The target is a shikimate dehydrogenase substrate binding N-terminal domain-containing protein from unclassified Candidatus Eisenbacteria.

Target sequence: MKLAVLGAPLRHTRSPDLHHAGLAALGLAAESRAIPTTLDELPGRLAALAAEGVRGVNLTHPLKAAVIPHLARVADGARRARSVNTVGLEPEGWWGETTDGAGFLDLLRSLGRNAAGARVVLLGAGGAARSLALALAESGAETIAVSARDPERSRREWSGVPGAVHVGWRSAAERGALAAATLIVNATPLDHGAAPLDRLPGGALVVDLVYGTGPTPWVLEARAAGLEAWDGLGLLVFQARRSLMLWTGVEVPVEPLARAVGWPR

Starting nanobody, numbered sequentially along the chain: QVQLVESGGGLVQAGGSLRLSCAASGIIISGHDMAWYRQDPGKQRALVARILRFNTTFYDDSVKGRFTISRDNAKNTVHLQMNSLKPEDTAVYYCNARNPILEQDYWGQGTQVTVSS

Folding the sequences together gives this model.
């Protein structure tokens, strides 16, 4: 099975490793390539990949919303979130879905955590944040605050994801939401200083969607403060598993994917 | 092990209704094209209805407006609502799952539908 990962930058992506591990666990031959792709290159890139026999593609920043006009079909949740991280080829063209939301719920479950009743703070208001917010709301989160530099703009961009309260980055409203939070997620590219951690409630879960060669500085800071904290490898494993399940139509075990990237850490 | 198990068949009077169900295990139906076929004695299986990933549906002309295919991804089940049944609808009905990427077909054991006049 031929797969690809598109986005910019892609220098250190672990997604091909997850594709290979997941297909190997199913006894399938695998080829997965990371291909740096700009917004302008995107429609030509998809056409070229279809001609080469590529059947599935994961999409990263900045392509998740920009791909939507080029798809024959888009799942309702991906349309509402305006975010597609998974495309597959069918005779009518490419279909699109998002696995970020479902993958995040799988991560929470693996950690013994429940979205129901959660008081959530999302730092950043991009496509990943929209996907997470939609999934968390549908699973019974008590509150969802999304923090953005321009909360008026983010509110308009989130018309398909109702129920979140949009607050200003570093505002009094952000501080108030953090003080009550049970779940805090960094959905920005910052690997440090995404939010102050010294005033979070005891027992709060911290998740950084950023990953590097080791746990991010923000995760290490949260752990030093006595909080349970995880970096972006967690979501990466579970969202890739969901993409593989969409392409193959069968259950994909977590353990081979986790081992391939060194999750947990 | 992939299994498709049909249920809901039986004997019904003309003009009546039946709801066929197909329970899948060993596959995730959201990753498959799902279909119902019928087989008359001595004939090949013929497509009755098909539902694709995003709920695009196809029907044989003889059942359009009377039959509705649907799926419940949460329960991993596919259904065929059969309304305004006619004696010519009498056949064995089979559930089919096809993964277009892996190019594999799976079949159920079939369920008998008999429509009396």
């Amino acid at each position: 099975m031929k797969l690809a990962v598109l986005g910019a930058p892609l220098r250190h992506t672990r997604s091909p490793d997850l594709h290979h591990a997941g297909l190997a666990a199913l006894g399938l031959a695998a080829e997965s390539r990371a291909i740096p792709t700009t917004l302008d290159e995107l429609p030509g890139r998809l056409a070229a990949l279809a001609a080469e026999g590529v059947r599935g593609v994961n999409l990263t920043h900045p392509l998740k919303a920009a791909v939507i006009p080029h798809l024959a079909r888009v799942a309702d949740g991906a349309r509402r979130a305006r975010s597609v991280n998974t495309v597959g080829l069918e005779p009518e063209g490419w279909w699109g879905e998002t696995t970020d939301g479902a993958g995040f719920l799988d991560l929470l479950r693996s950690l013994g955590r429940n979205a129901a009743g959660a008081r959530v703070v999302l730092l950043g208001a991009g496509g990943a944040a929209r996907s997470l917010a939609l999934a968390l709301a549908e699973s019974g989160a008590e509150t969802i605050a999304v923090s953005a530099r321009d909360p008026e703009r983010s509110r308009r961009e989130w018309s398909g994801v109702p129920g979140a309260v949009h607050v200003g980055w570093r505002s009094a409203a952000e501080r108030g939401a953090l003080a009550a939070a049970t779940l805090i997620v960094n959905a920005t590219p910052l690997d440090h200083g995404a939010a102050p951690l010294d005033r979070l409630p005891g027992g709060a879960l911290v998740v950084d969607l950023v990953y590097g060669t080791g746990p991010t500085p923000w995760v290490l800071e949260a752990r030093a403060a006595g909080l349970e904290a995880w970096d972006g490898l967690g979501l990466l494993v579970f969202q890739a598993r969901r993409s593989l399940m969409l392409w193959t139509g069968v259950e994909v075990p977590v353990e081979p994917l986790a081992r391939a990237v060194g999750w947990p850490r | 092990q992939v299994q498709l198990v049909e249920s809901g068949g039986g004997l019904v009077q003309a003009g009546g209704s039946l709801r066929l169900s197909c329970a899948a295990s060993g596959i995730i139906i959201s990753g498959h094209d799902m279909a119902w076929y019928r087989q008359d004695p001595g004939k090949q299986r013929a497509l009755v209805a098909r539902i694709l990933r995003f709920n695009t549906t196809f029907y044989d002309d003889s059942v359009k407006g009377r039959f509705t295919i649907s799926r419940d991804n949460a329960k991993n089940t596919v259904h065929l609502q059969m309304n305004s049944l006619k004696p010519e609808d009498t056949a064995v009905y089979y559930c089919n799952a096809r993964n277009p990427i892996l190019e594999q077909d799976y079949w159920g054991q079939g369920t008998q539908v008999t429509v009396s006049s």

All structures and binding outcomes here are computed predictions, not measurements.

## Variant 1: R53V and F54D

Q: What happens when the binder's CDR2 takes R53V and F54D together?

A: The variant is far less likely to bind, by the model. In the starting design, R53 lies against target W95 and hydrogen-bonds to the backbone of target L246, while F54 covers target R73, V74, A75, W95 and E97. The edits remove a long hydrogen-bond donor and trade a ring for a small acid, and no reliable pose emerges. The start remains the running best.

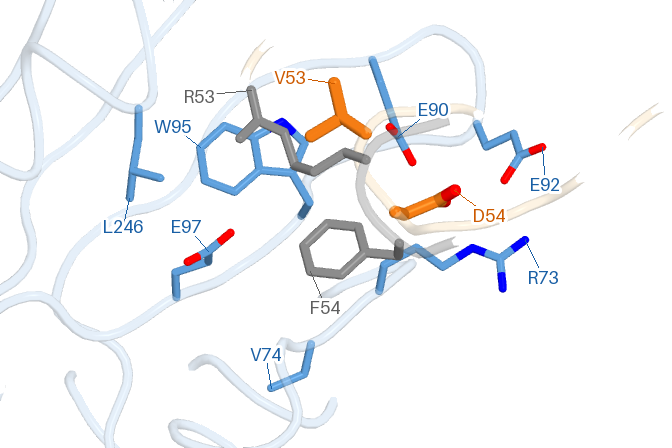
R53V and F54D laid onto the earlier pose near target R73, W95, E97 and L246, with old side chains gray, new ones orange and target residues blue. Each close-up shows one of several predicted models, with close polar atoms joined by dashes; the description keeps to bonds found in a majority of the models.

## Variant 2: R53V

Q: How does R53V fare alone?

A: It is far inferior by the score, and is dropped. Even with binder F54 intact, the model cannot place the nanobody with confidence. Valine's side chain is short and cannot hydrogen-bond, so it probably cannot replace arginine at target W95 and L246. This edit could account for the previous result, leaving the effect of F54D unknown.

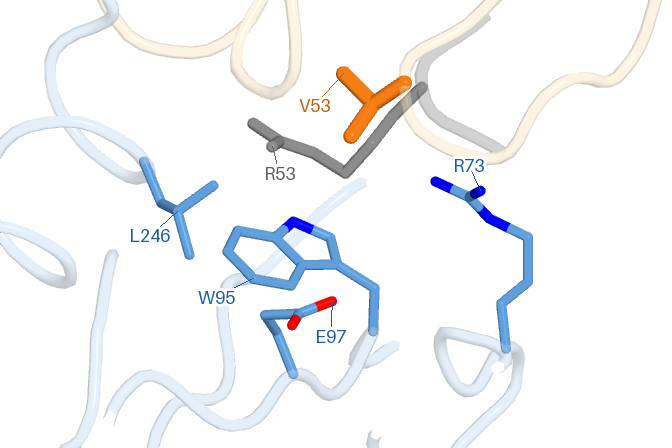
R53V with target R73, W95, E97 and L246.

## Variant 3: L52Y and P100Y

Q: What do two tyrosines do, L52Y in CDR2 and P100Y in CDR3?

A: By the model, this variant is far more likely to bind, and it becomes the running best. Neither original residue had a steady hold on the target. Now Y100 rests on the target loop residues E90 and P91, while Y52 only grazes target R73. Aromatic rings sit well against proline, which suggests position 100 contributes more, though the pair does not prove it.

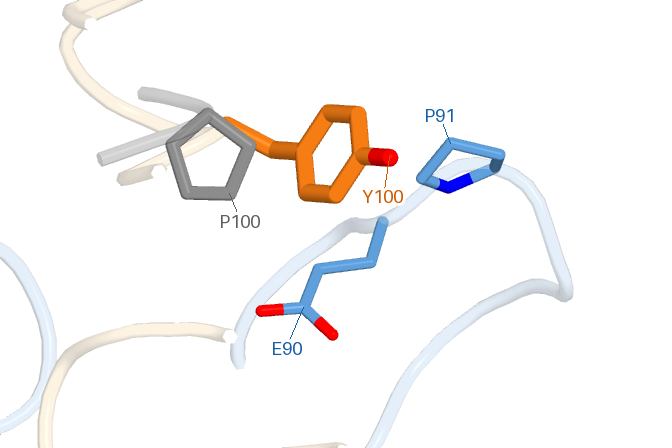
P100Y with target E90 and P91.

## Variant 4: Y100V and L102Y

Q: Suppose CDR3 has its ring two places along, through Y100V and L102Y?

A: The result is far inferior by the score, so neither edit stays. Binder Y100 had covered target E90 and P91, and binder L102 had touched target L28 and T248. No trustworthy pose remains. Valine may be too short for the loop, tyrosine may crowd the leucine's site, or both.

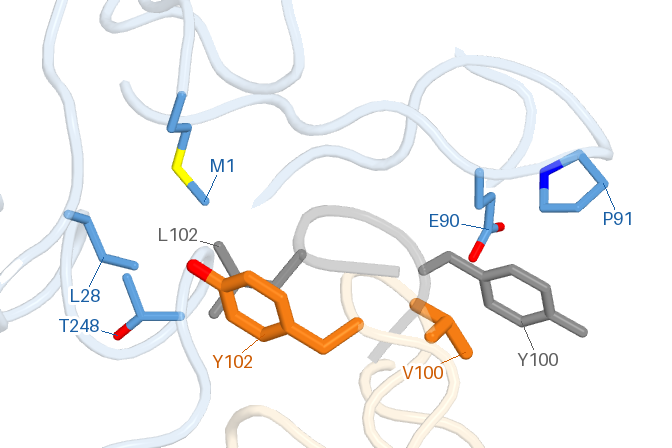
Y100V and L102Y with target M1, L28, E90, P91 and T248.

## Variant 5: Y100F

Q: What about Y100F, which removes only a hydroxyl?

A: The variant is about as likely to bind as the running best, by the model. Phenylalanine meets target E90 and P91 just as tyrosine does, suggesting that the ring makes this contact and the hydroxyl adds little. The binder keeps Y100.

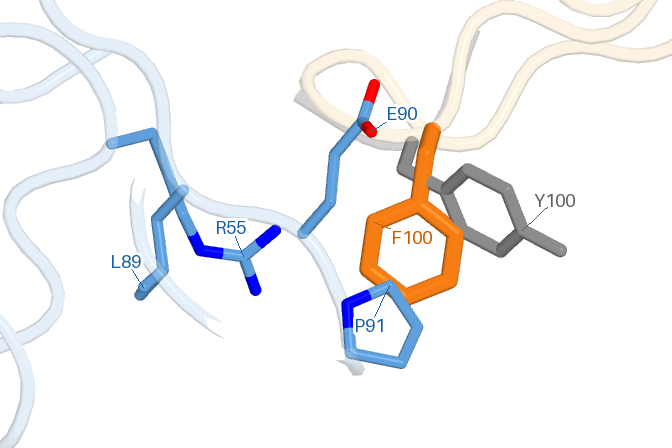
Y100F with target R55, L89, E90 and P91.

## Variant 6: I28L and S30L

Q: How does CDR1 respond to I28L and S30L?

A: This pair is superior by the score and joins the running best. Binder L28 preserves isoleucine's contacts with target M245, G249, V250 and E251, including the backbone-to-backbone hydrogen bond with G249. Binder S30 had no consistent partner, whereas L30 reaches L246 on a target helix. That added hydrophobic contact is a plausible cause, although neither edit is tested alone.

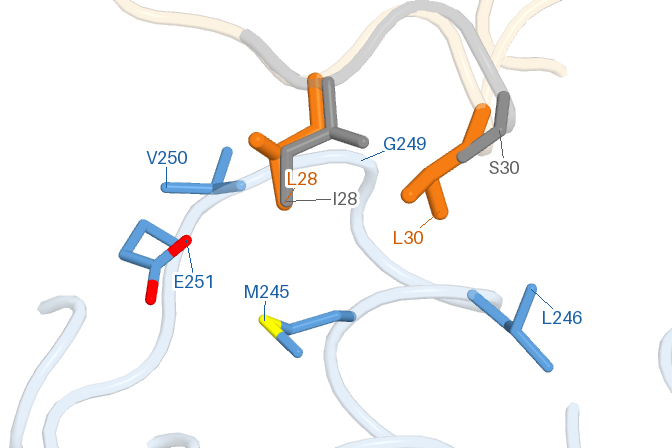
I28L and S30L with target M245, L246, G249, V250 and E251.

## Variant 7: R53V in a new setting

Q: With edits now in all three CDRs, what does R53V do?

A: The model makes it far less likely to bind, and the arginine stays. In the running best, R53 forms a salt bridge with target E90 besides contacting target W95 and the L246 backbone. V53 merely brushes L246. The gains elsewhere apparently cannot replace arginine's combination of reach, charge and hydrogen bonding.

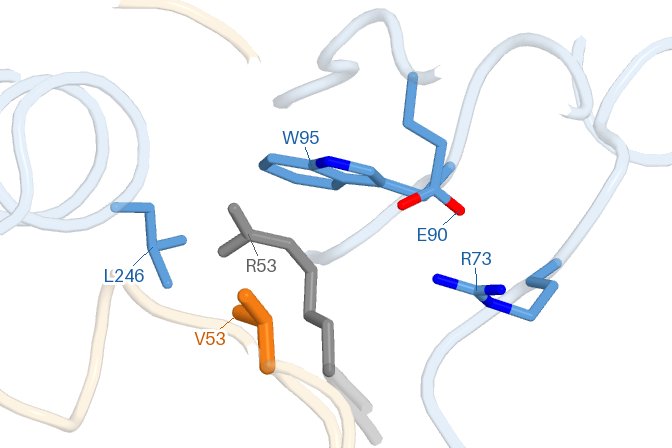
R53V with target R73, E90, W95 and L246.

## Variant 8: H32F

Q: What comes of H32F in CDR1?

A: By the score it is level with the running best, which keeps H32. Both rings lie against target G249. Glycine has no side chain and presents bare backbone, which either flat ring seems able to cover.

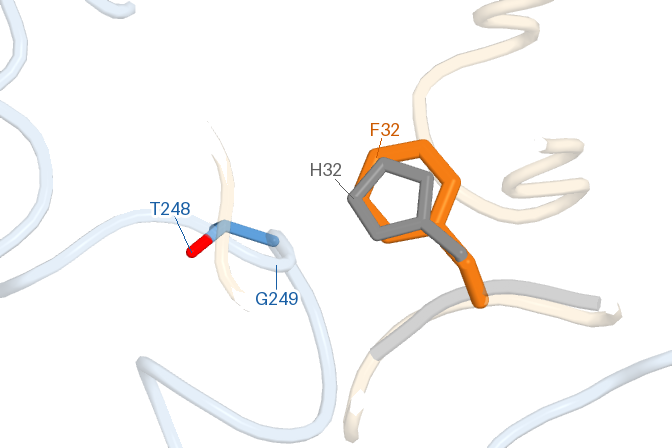
H32F with target T248 and G249.

## Variant 9: I29V and D33N

Q: And I29V with D33N, also in CDR1?

A: The chance of binding hardly moves, by the model, and neither edit is adopted. Binder position 29 has no lasting target contact with either residue. D33N replaces a negative charge near target E90 with an amide that hydrogen-bonds to it. That looks chemically favorable, so the contacts do not explain the flat result.

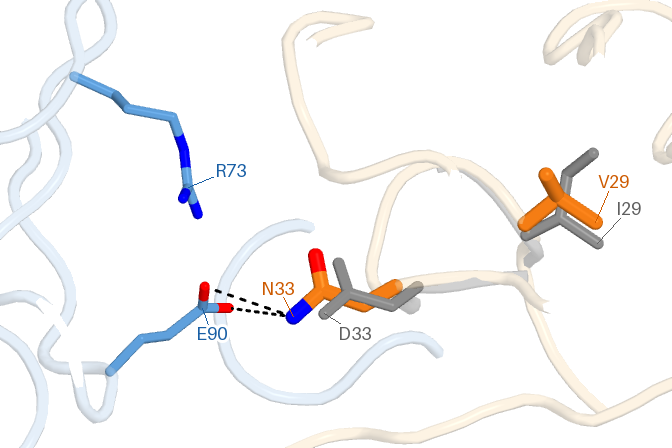
D33N and I29V with target R73 and E90.

## Variant 10: H32Y and T56Y

Q: What follows from H32Y in CDR1 plus T56Y in CDR2?

A: The score finds it comparable, and the running best stands. Y32 covers target G249 as histidine does, and Y56 leans on target R73, which threonine scarcely reached. Elsewhere, binder Y100 picks up target L89 while binder L102 loses target L28. These shifts may cancel, or may each matter little.

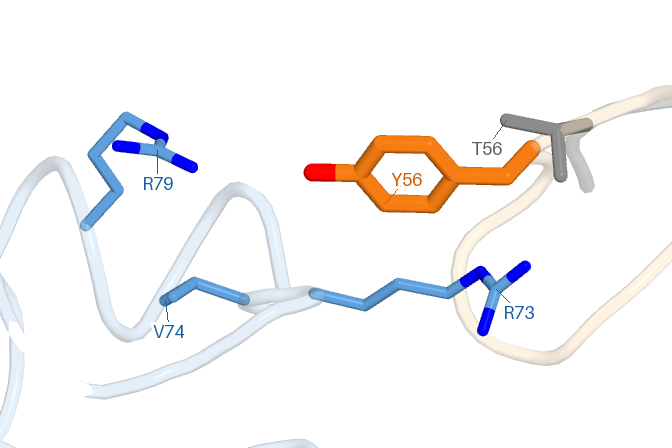
T56Y with target R73, V74 and R79.

## Variant 11: L28R and H32Y

Q: What if H32Y is paired with L28R in the binder's CDR1?

A: This variant is far inferior by the score and is set aside. R28 retains the backbone bond to target G249 and its contacts with target V250 and E251, even forming a salt bridge to E251, but it loses target M245. Binder L30 picks up M245, and binder F54 loses target V74.

Y32 still lies on G249 and was tolerated in variant 10, so suspicion falls on the arginine. An exposed salt bridge may be poor compensation for leucine's hydrophobic fit.

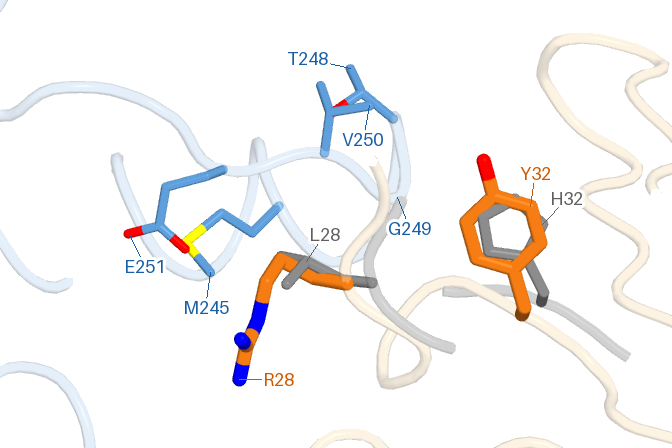
L28R and H32Y with target M245, T248, G249, V250 and E251.

## Variant 12: Y52V

Q: How does the smaller side chain of Y52V fare in CDR2?

A: By the model, binding is about equally likely, so Y52 is retained. Tyrosine only skims target R73 and E92, while valine settles against R73. The ring seems dispensable here, which supports P100Y as the main source of the gain in variant 3.

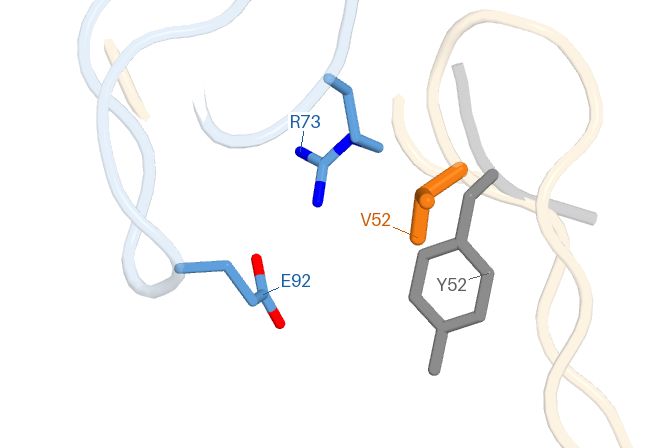
Y52V with target R73 and E92.

## Variant 13: F54W and L102G

Q: What happens with F54W in CDR2 and L102G in CDR3?

A: Binding becomes far less likely, by the model, and both edits are discarded. F54 spans target R73, V74, A75, W95, G96 and E97, but the larger W54 keeps only R73 and W95. G102 gives up leucine's contacts with target L28 and T248 and hardly reaches target M1 and W247.

Binder I101 gains target G88 and W95, and binder Q104 hydrogen-bonds to the target T248 backbone, without making up the loss. A poorly fitting ring, a stripped and more flexible CDR3, or both could be responsible.

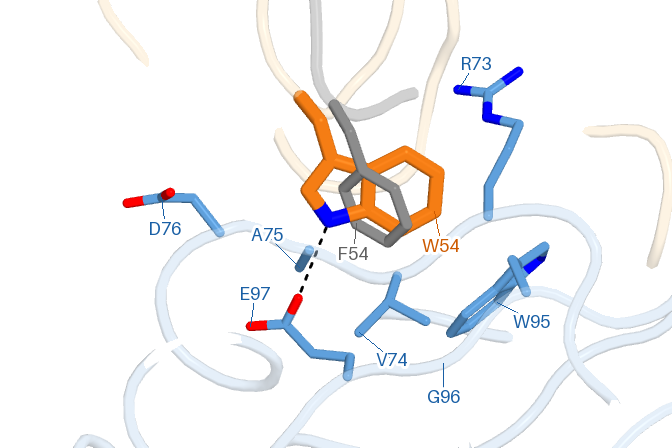
F54W with target R73, V74, A75, W95, G96 and E97.

## Variant 14: I101F

Q: What does I101F do in CDR3?

A: It is superior by the score and becomes the running best. Isoleucine touches target M1, R55 and W247. Phenylalanine keeps these, adds target L3 and T248, and makes a backbone hydrogen bond to R55. Binder E103 also gains packing and a salt bridge with R55, while binder L102 loses target L28. The larger ring probably fills this mostly hydrophobic site between strand and helix more fully.

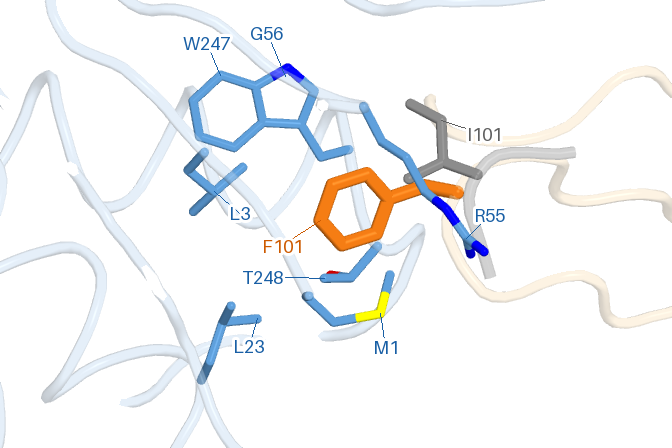
I101F with target M1, L3, R55, W247 and T248.

## What this target wants

The best design overall carries I28L, S30L, L52Y, P100Y and I101F. The model finds it far more likely to bind than the start and is confident in its interface.

Final sequence: QVQLVESGGGLVQAGGSLRLSCAASGILILGHDMAWYRQDPGKQRALVARIYRFNTTFYDDSVKGRFTISRDNAKNTVHLQMNSLKPEDTAVYYCNARNYFLEQDYWGQGTQVTVSS

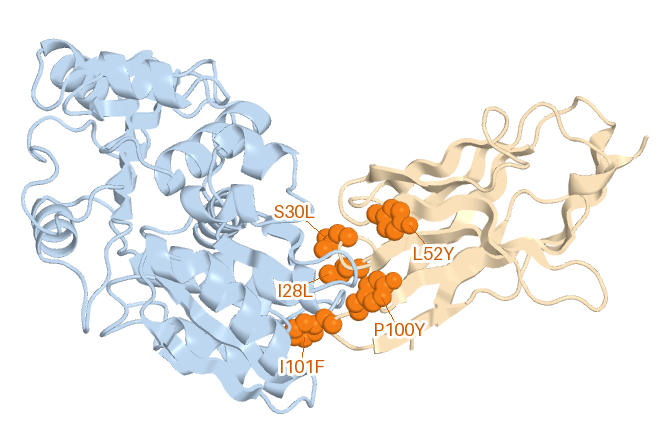
The final complex, with the target pale blue, the binder pale orange and side chains that differ from the start as orange spheres.

In CDR1, the predictions favor leucines at binder positions 28 and 30, against target M245, V250 and L246, with the backbone of 28 bonded to target G249. In CDR2 they favor R53, which links target E90, W95 and L246, and F54 across target R73 to A75 and W95.

In CDR3 they favor tyrosine or phenylalanine at 100 over target E90 and P91, and phenylalanine at 101 among target M1, L3, R55 and W247. Around these, binder N99 bonds to the target backbone at W247 and T248, binder L102 rests on T248, and binder E103 pairs with R55.

The substitutions tried at binder positions 29, 32, 33, 52 and 56 suggest some latitude there. The clearest edit to avoid is R53V. The predictions also disfavor L28R, F54W with L102G, and Y100V with L102Y, though each was seen only in a pair of edits.